Designing an antibody Fv against a sigma factor-like protein

The target is a sigma factor-like helix-turn-helix DNA-binding protein from Enterobacterales. Its site lies mainly near the N-terminus, across two helices and the loop between them.

Target sequence: MFDPSITERLEGAFPELSKKQLEVSTLYALGASYDVIAESCHLSPSTVKTYLKRSTKSLNLESNDALRTAILLRSFLLVINK

Starting Fv: VH: QVQLQESGPGLVKPSETLSLTCTVSGFSNSAYRSHWVRQAPGKGLEWLGVIFSNGNTEYNTPFTSRLTISVDTSKNQFSLKLSSVTAADTAVYYCARSRGSDIFHWGQGTLVTVSS VL: EIVLTQSPDFQSVTPKEKVTITCRASQSVYLYLHWYQQKPDQSPKLLIKHAKILQSGIPSRFSGSGSGTDFTLTINSLEAEDAATYYCQQDQDDTYTFGQGTKLEIK

Predicted starting complex, target first:
């Protein structure tokens, strides 16, 4: 789903995450279902849940809601500071 | 500019632990991921592992039981420990950094020889 | 485990000719394939990222193409300074795997 050049622009804002963690978490934050994320990232839905859990832990967060907020906030600040 | 410099013993005895440090100097952005890559004499490049800013690591499968990568942010350093070495671990060891996918900045490399 | 196989292992080429080096992945890596140049006794140098994106300072005679499993590095008029070993590298699975290398020599 994502062009690698788009994901690359976000990598600097999320040095805590692997490339796959960032891809999964970004789609999640944009409202994609687990099935859509799994298809887009070529993962099983259960693997998507694992990546979300690892992403949340890597960012030292307590929930998927906090993960969504963190992804959206940092990405938005990146756009605004242009 | 960012400079990466490997340091550590050039000779290690079999069964001991190979230990290297990479010092990052110059102006740098802390958003990078830090890697170790090696190259046996006359052979190709072999990725060993990466450490992220939060301390998480990812290791190449053959090395998961022997390899430890760590970071010391106060000294702008990251390090490699490879346990139980044999002659097969003789190589030039590079530290390197990526923004994510691409490894764009490399140290000069240091030869480590494993010999009795 | 993703394996990258380069072809050829070695090629001797006349200056000004076109050179093609291939990299085949054992499973799809999409666009997460990168090319490096390594001259003797030097560190590797990134040439192309994400299959096709030429890096700043790299001569325009270098280009990359492909996606999925089959990738190509092309040098469209070989210069003497291009004698080196070339590596492909993938990171689709969050591991960083290199091909075995292609040594390019000038006649």
């Amino acid at each position: 789903m994502f062009d690698p050049s788009i994901t690359e622009r976000l990598e600097g804002a999320f040095p805590e995450l692997s490339k796959k963690q960032l891809e999964v978490s970004t789609l999640y934050a944009l409202g994609a279902s687990y099935d859509v994320i799994a298809e887009s990232c070529h993962l099983s839905p259960s693997t998507v849940k694992t990546y979300l859990k690892r992403s949340t832990k890597s960012l030292n967060l307590e929930s998927n809601d906090a993960l969504r907020t963190a992804i959206l906030l940092r990405s938005f600040l990146l756009v605004i500071n242009k | 500019q960012v400079q990466l410099q490997e340091s550590g013993p050039g000779l290690v005895k079999p069964s001991e632990t190979l230990s290297l440090t990479c010092t990052v100097s110059g102006f740098s952005n802390s958003a990078y991921r830090s890697h170790w890559v090696r190259q046996a004499p006359g052979k190709g490049l072999e990725w060993l592992g990466v450490i992220f800013s939060n301390g998480n690591t990812e290791y190449n499968t053959p090395f998961t039981s022997r390899l430890t990568i760590s970071v010391d942010t106060s000294k702008n350093q990251f390090s490699l420990k490879l346990s139980s070495v044999t002659a097969a671990d003789t190589a030039v060891y590079y530290c390197a950094r990526s923004r994510g996918s691409d490894i764009f900045h490399w140290g000069q490399g240091t030869l480590v020889t494993v010999s009795s | 485990e993703i394996v990258l196989t380069q072809s050829p292992d070695f090629q001797s080429v006349t200056p000004k000719e076109k050179v093609t080096i291939t990299c085949r992945a054992s499973q799809s890596v999409y666009l997460y394939l990168h090319w490096y140049q390594q001259k003797p006794d030097q560190s590797p140098k990134l040439l192309i990222k994400h299959a096709k994106i030429l890096q700043s300072g790299i001569p325009s005679r270098f280009s990359g193409s492909g996606s999925g499993t089959d990738f190509t590095l092309t040098i469209n008029s070989l210069e003497a300074e291009d004698a080196a070993t070339y590596y492909c590298q993938q990171d689709q699975d969050d591991t960083y795997t290199f091909g075995q290398g292609t040594k390019l020599e000038i006649k």

Antibody residues carry H: or L: for the heavy or light chain and are numbered sequentially along each; target residues have no prefix. All structures and outcomes here are computed predictions, not measurements.

1. How is binding expected to change with G to Y at position H:100 and D to E at L:91? It is likely much impaired. In the parent sequence, the best design so far, these CDR3 residues only graze E11 and K19, respectively. The mutant cannot be placed reliably on the target, perhaps because larger side chains crowd the interface.

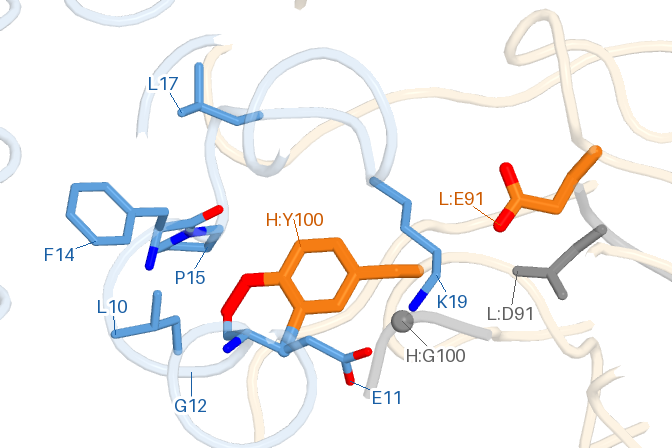
H:Y100 and L:E91 near E11 and K19, with old side chains gray, new ones orange and target residues blue. In every panel, a dashed line is a polar contact in that particular model; some don't hold up in repeat predictions, and the text doesn't count them.

2. What are S to K at position H:101, H to N at L:50 and D to H at L:94 likely to do to binding? They are predicted to diminish it greatly. Originally H:S101 grazes E11 and K19, L:H50 rests against P4, and L:D94 forms a salt bridge with K19. No dependable pose emerges; adding positive charge and removing negative charge near K19 may be responsible.

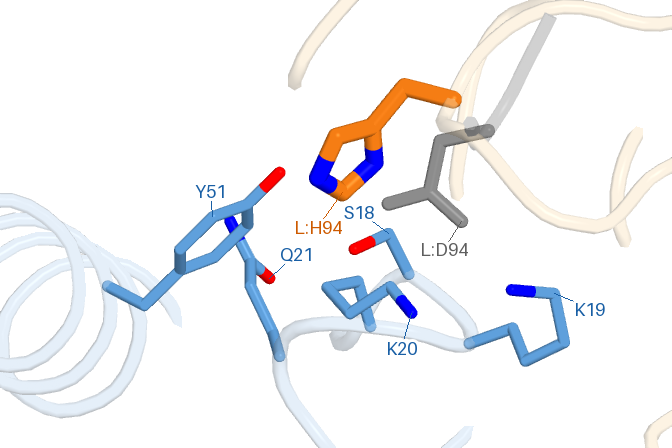
D to H at L:94, overlaid on the parent pose beside S18, K19 and K20.

3. With N to D at position H:54, Y to F at L:32 and D to N at L:91, would binding be expected to suffer? Yes, it is predicted to suffer severely. In the parent sequence H:N54 hydrogen-bonds to the S58 backbone and L:Y32 to E23, while L:D91 brushes K19. The first two substitutions remove hydrogen-bond donors, but the mutant's placement is too uncertain to confirm a cause.

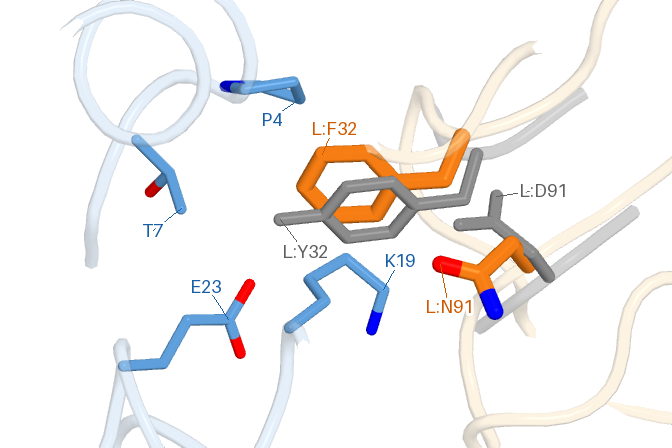
L:F32 and L:N91, overlaid on the parent pose near P4, K19 and E23.

4. Is the mutant with S to A at position H:53, N to T at H:56 and G to T at H:100 expected to bind less well than the parent sequence? Yes, weaker binding is predicted. In CDR-H2, H:A53 still touches P15 but loses serine's hydrogen bond to its backbone, and H:T56 loses the bond to S58. H:T100 gains packing against E11 and K19, apparently too little compensation, while H:R33 releases the E11 backbone.

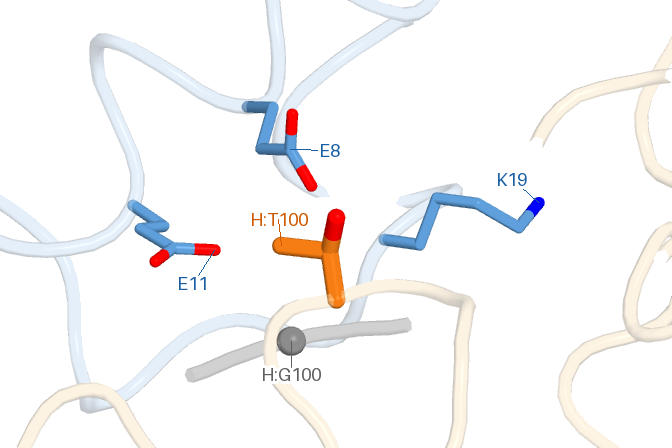
G to T at H:100, with E8, E11 and K19.

5. Do N to H at position H:56, Y to F at L:32 and K to N at L:49 reduce predicted affinity? Yes, it is computed to fall. The hydrogen bonds from H:56 to S58 and L:32 to E23 disappear, and framework position L:49 trades its salt bridge with E8 for a hydrogen bond. New bonds elsewhere seem not to offset these losses.

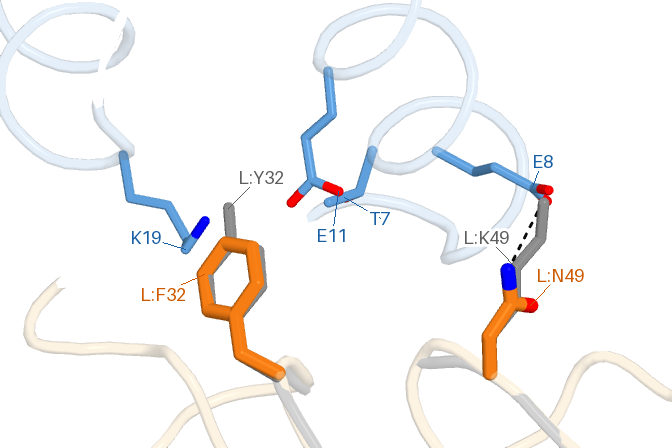
L:F32 and L:N49 near E8, E11 and K19, with the parent overlaid on the new pose.

6. What binding outcome is expected from R to Q at position H:33 and N to H at both H:54 and H:56? Binding is predicted to be greatly impaired. H:R33 in CDR-H1 hydrogen-bonds to the backbones of E11, F14 and L17, whereas glutamine, shorter and with fewer donors, makes no lasting contact. Neither histidine keeps its asparagine's bond to S58.

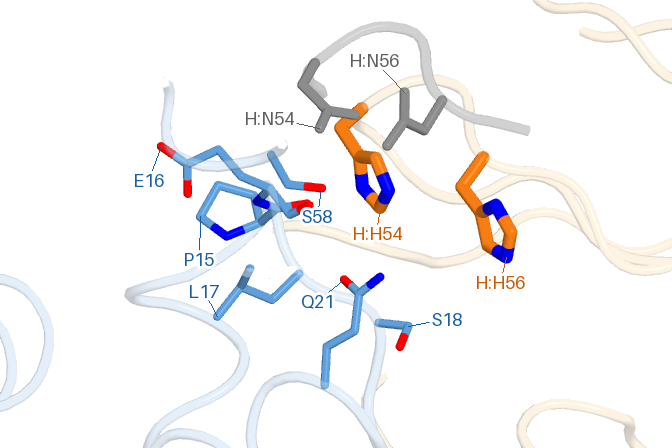
N to H at H:54 and H:56, with E16, Q21 and S58.

7. What are D to K at position H:102 and D to E at L:94 likely to do? They are predicted to weaken binding sharply. H:D102 sits near the like-charged E8, so lysine looks helpful, yet no reliable complex results. L:D94 hydrogen-bonds to S18 and the backbones of K19 and K20 at the start of a helix, where glutamate may be too long.

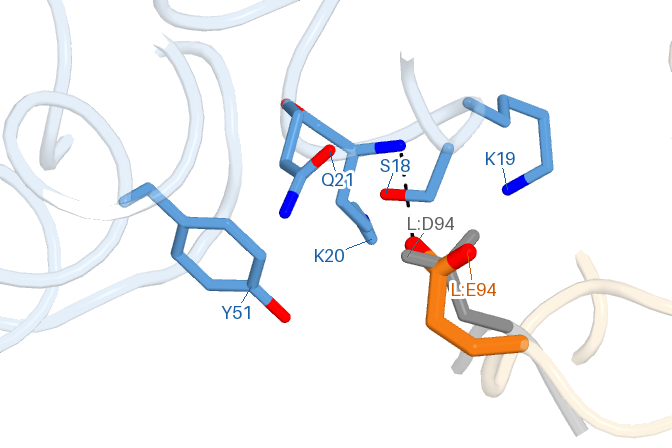
D to E at L:94, with S18, K19 and K20.

8. If F to V at position H:52, Y to Q at L:32 and D to Q at L:94 were made, would binding be expected to suffer? Yes, modelled binding would suffer badly. H:F52 lies against L17 and S18, and L:Y32 against P4 and K19. Losing both rings and the charge that pairs with K19 plausibly explains why the mutant finds no convincing pose.

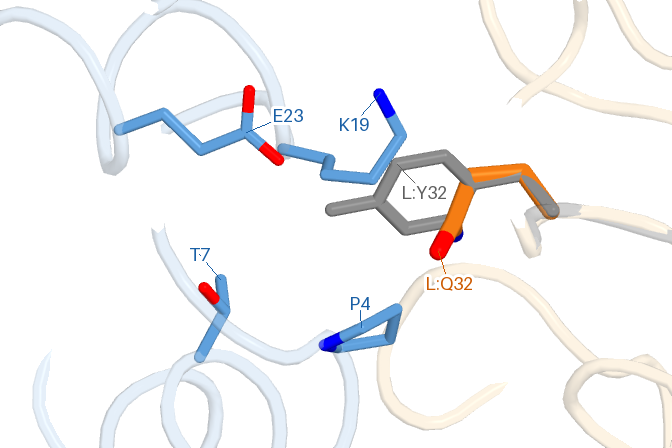
Y to Q at L:32, overlaid on the parent pose near P4, K19 and E23.

9. Is the mutant with S to F at position H:53 and L to Y at L:31 expected to bind less well? Yes, far poorer binding is predicted. H:S53 bonds to the P15 backbone, and L:L31 rests against P4. Bulky rings may not fit beside these prolines, though the mutant's position is too uncertain to tell.

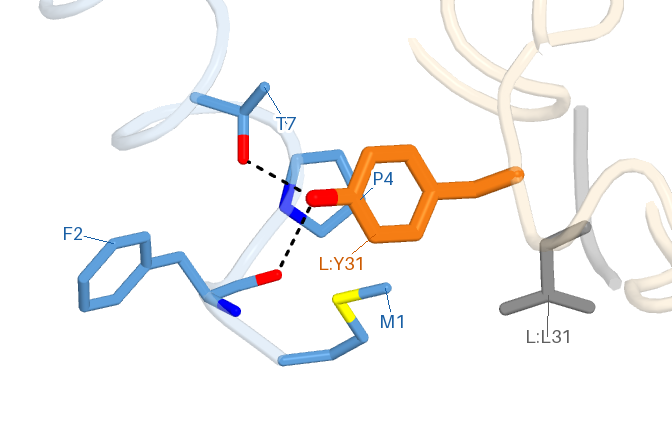
L to Y at L:31, with M1, F2, P4 and T7.

10. Do N to V at position H:29, A to G at H:31 and N to G at H:54 reduce predicted affinity? No, they are computed to raise it. H:29 makes no stable contact either way, H:31 gives up packing against G12, and H:54 loses its E16 packing and S58 bond. However, H:S53 gains hydrogen bonds to the P15 and E16 backbones, suggesting that the heavy-chain loops settle better against the target loop. This mutant becomes the parent sequence.

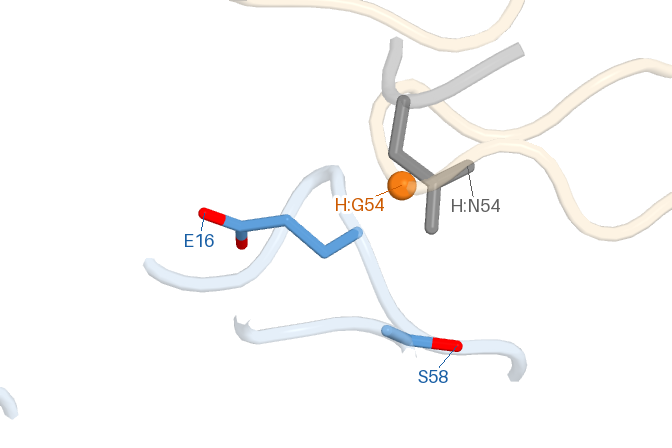
N to G at H:54, with E16 and S58.

11. How is binding expected to fare with F to L at position H:52 and S to T at H:53? It is likely far weaker. Both residues keep their packing and add E16, but threonine lacks serine's side-chain bonds to the P15 and E16 backbones. Those bonds, the flat ring, or both may matter more than extra packing.

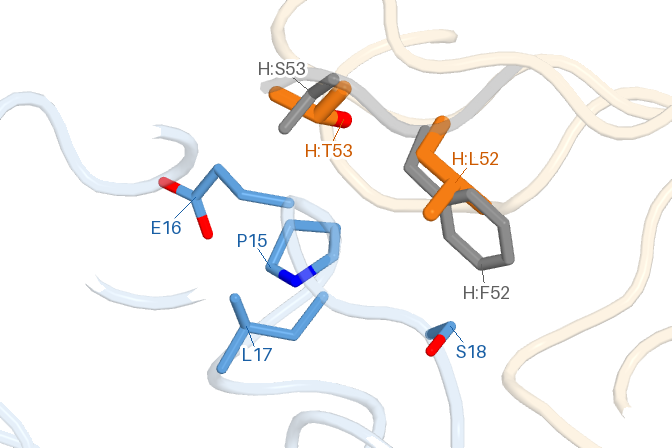
H:L52 and H:T53 beside P15, E16, L17 and S18.

12. What are G to S at position H:100 and I to T at L:53 likely to do to binding? They are predicted to enhance it. Serine packs against E11, which glycine only grazes, while L:53 in CDR-L2 has no steady contact before or after. Elsewhere, L:Y30 gains packing against M1 and a bond to the F2 backbone. These contacts may explain the gain, and both substitutions join the parent sequence.

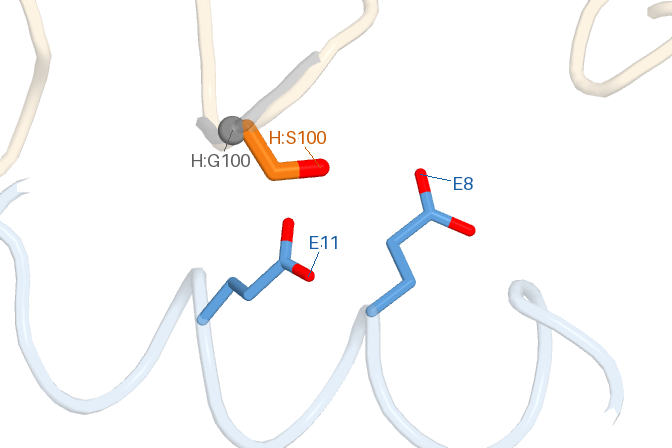
G to S at H:100, with E8 and E11.

13. With G to D at position H:31, F to Y at H:52 and S to T at H:100, would binding be expected to suffer? Yes, it is predicted to suffer. H:31 still brushes P15, H:100 still meets E11, and the H:52 ring adds E16, so local contacts explain little. Farther away, the bonds from H:N56 to Q21 and L:Y30 to F2 are lost.

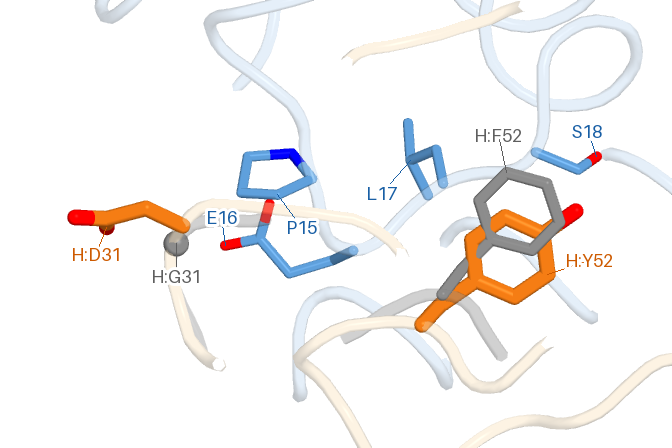
H:Y52 and H:D31 beside P15, E16, L17 and S18.

14. Is the mutant with R to N at position H:33 and H to L at L:50 expected to bind less well than the parent sequence? Yes, much weaker binding is predicted. Asparagine makes none of arginine's backbone bonds, and leucine keeps histidine's contact with P4 but not E8. H:F52 also leaves L17 and H:S53 loosens from P15, as in mutant 6, suggesting that arginine holds this loop against the antibody.

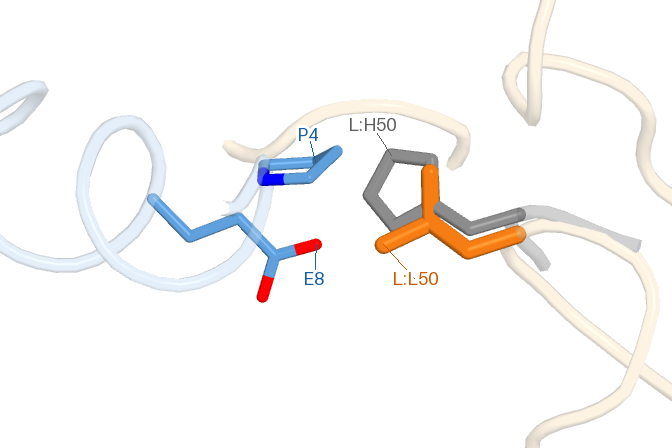
H to L at L:50 near P4 and E8, with the parent overlaid on the new pose.

15. Do F to Y at position H:52 and S to A at H:53 reduce predicted affinity? No, it is computed to stay about the same. Tyrosine retains the ring's packing and adds E16. Alanine loses the hydroxyl's bonds but keeps the backbone-to-backbone bond with P15, and new light-chain contacts with K19 may compensate. The parent sequence is retained.

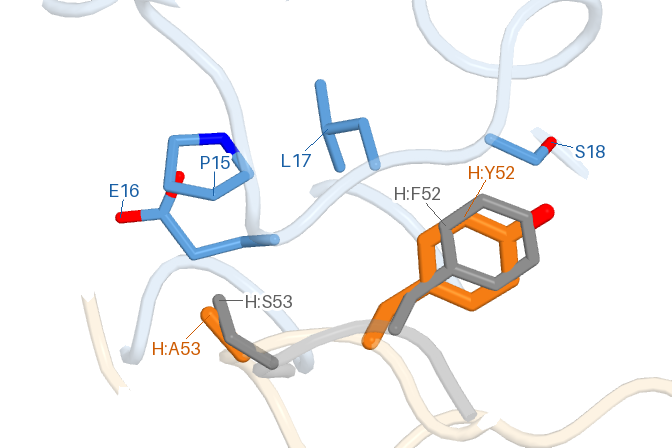
H:Y52 and H:A53 beside P15, E16, L17 and S18.

16. What is the expected effect of Y to W at position L:32 and D to Q at L:91? Binding is predicted to be impaired. Tryptophan adds T7 to tyrosine's contacts with P4 and K19, but glutamine merely packs against K19, where the parent's L:D91 forms a salt bridge. L:D94 also loses packing, so a looser hold around K19 is a plausible cause.

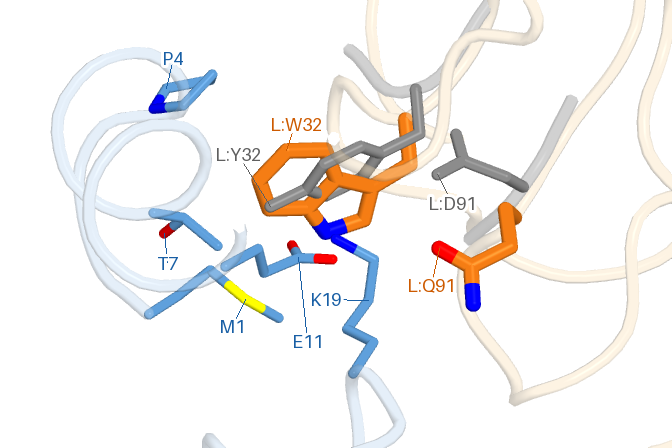
L:W32 and L:Q91 with P4, T7 and K19.

17. What are F to S at position H:52, Y to E at L:30 and K to V at L:49 likely to do? They are predicted to diminish binding greatly. H:52 loses L17 and S18, L:30 leaves M1, F2 and P4, and L:49 loses its salt bridge with E8. The antibody shifts, and H:R33 gives up its original backbone bonds, perhaps because several supports vanish together.

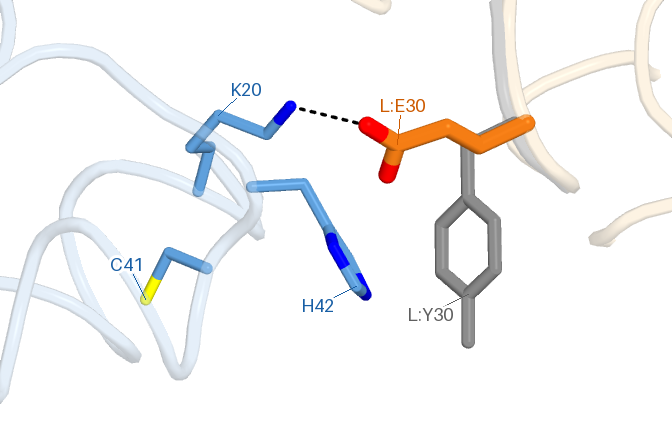
Y to E at L:30 near K20, C41 and H42, with the parent overlaid on the new pose.

The best design is mutant 12, predicted to bind far better than the start. It carries H:V29, H:G31, H:G54, H:S100 and L:T53.

Final Fv: VH: QVQLQESGPGLVKPSETLSLTCTVSGFSVSGYRSHWVRQAPGKGLEWLGVIFSGGNTEYNTPFTSRLTISVDTSKNQFSLKLSSVTAADTAVYYCARSRSSDIFHWGQGTLVTVSS VL: EIVLTQSPDFQSVTPKEKVTITCRASQSVYLYLHWYQQKPDQSPKLLIKHAKTLQSGIPSRFSGSGSGTDFTLTINSLEAEDAATYYCQQDQDDTYTFGQGTKLEIK

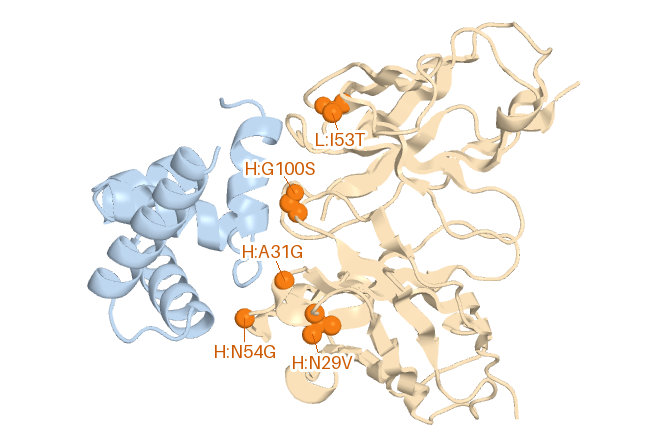
The final complex, with the target pale blue, the binder pale orange and side chains changed from the start as orange spheres.

Because substitutions always come in groups, preferences at single positions are inferences. Along the target loop, the predictions favor arginine at H:33 to reach the E11, F14 and L17 backbones, an aromatic ring at H:52 against L17 and S18, a small residue at H:53 beside P15, and asparagine at H:56 for Q21 and S58. They also favor little bulk nearby: glycine at H:31 and H:54, and serine at H:100.

On the light chain, they favor short acidic side chains at L:91 and L:94 around K19, lysine at L:49 opposite E8, and L:Y30, L:L31, L:Y32 and L:H50 packed around P4. Across both chains, they argue against shortening H:R33, removing the H:52 ring, replacing L:D91 or L:D94, or putting large rings at H:53 or H:100.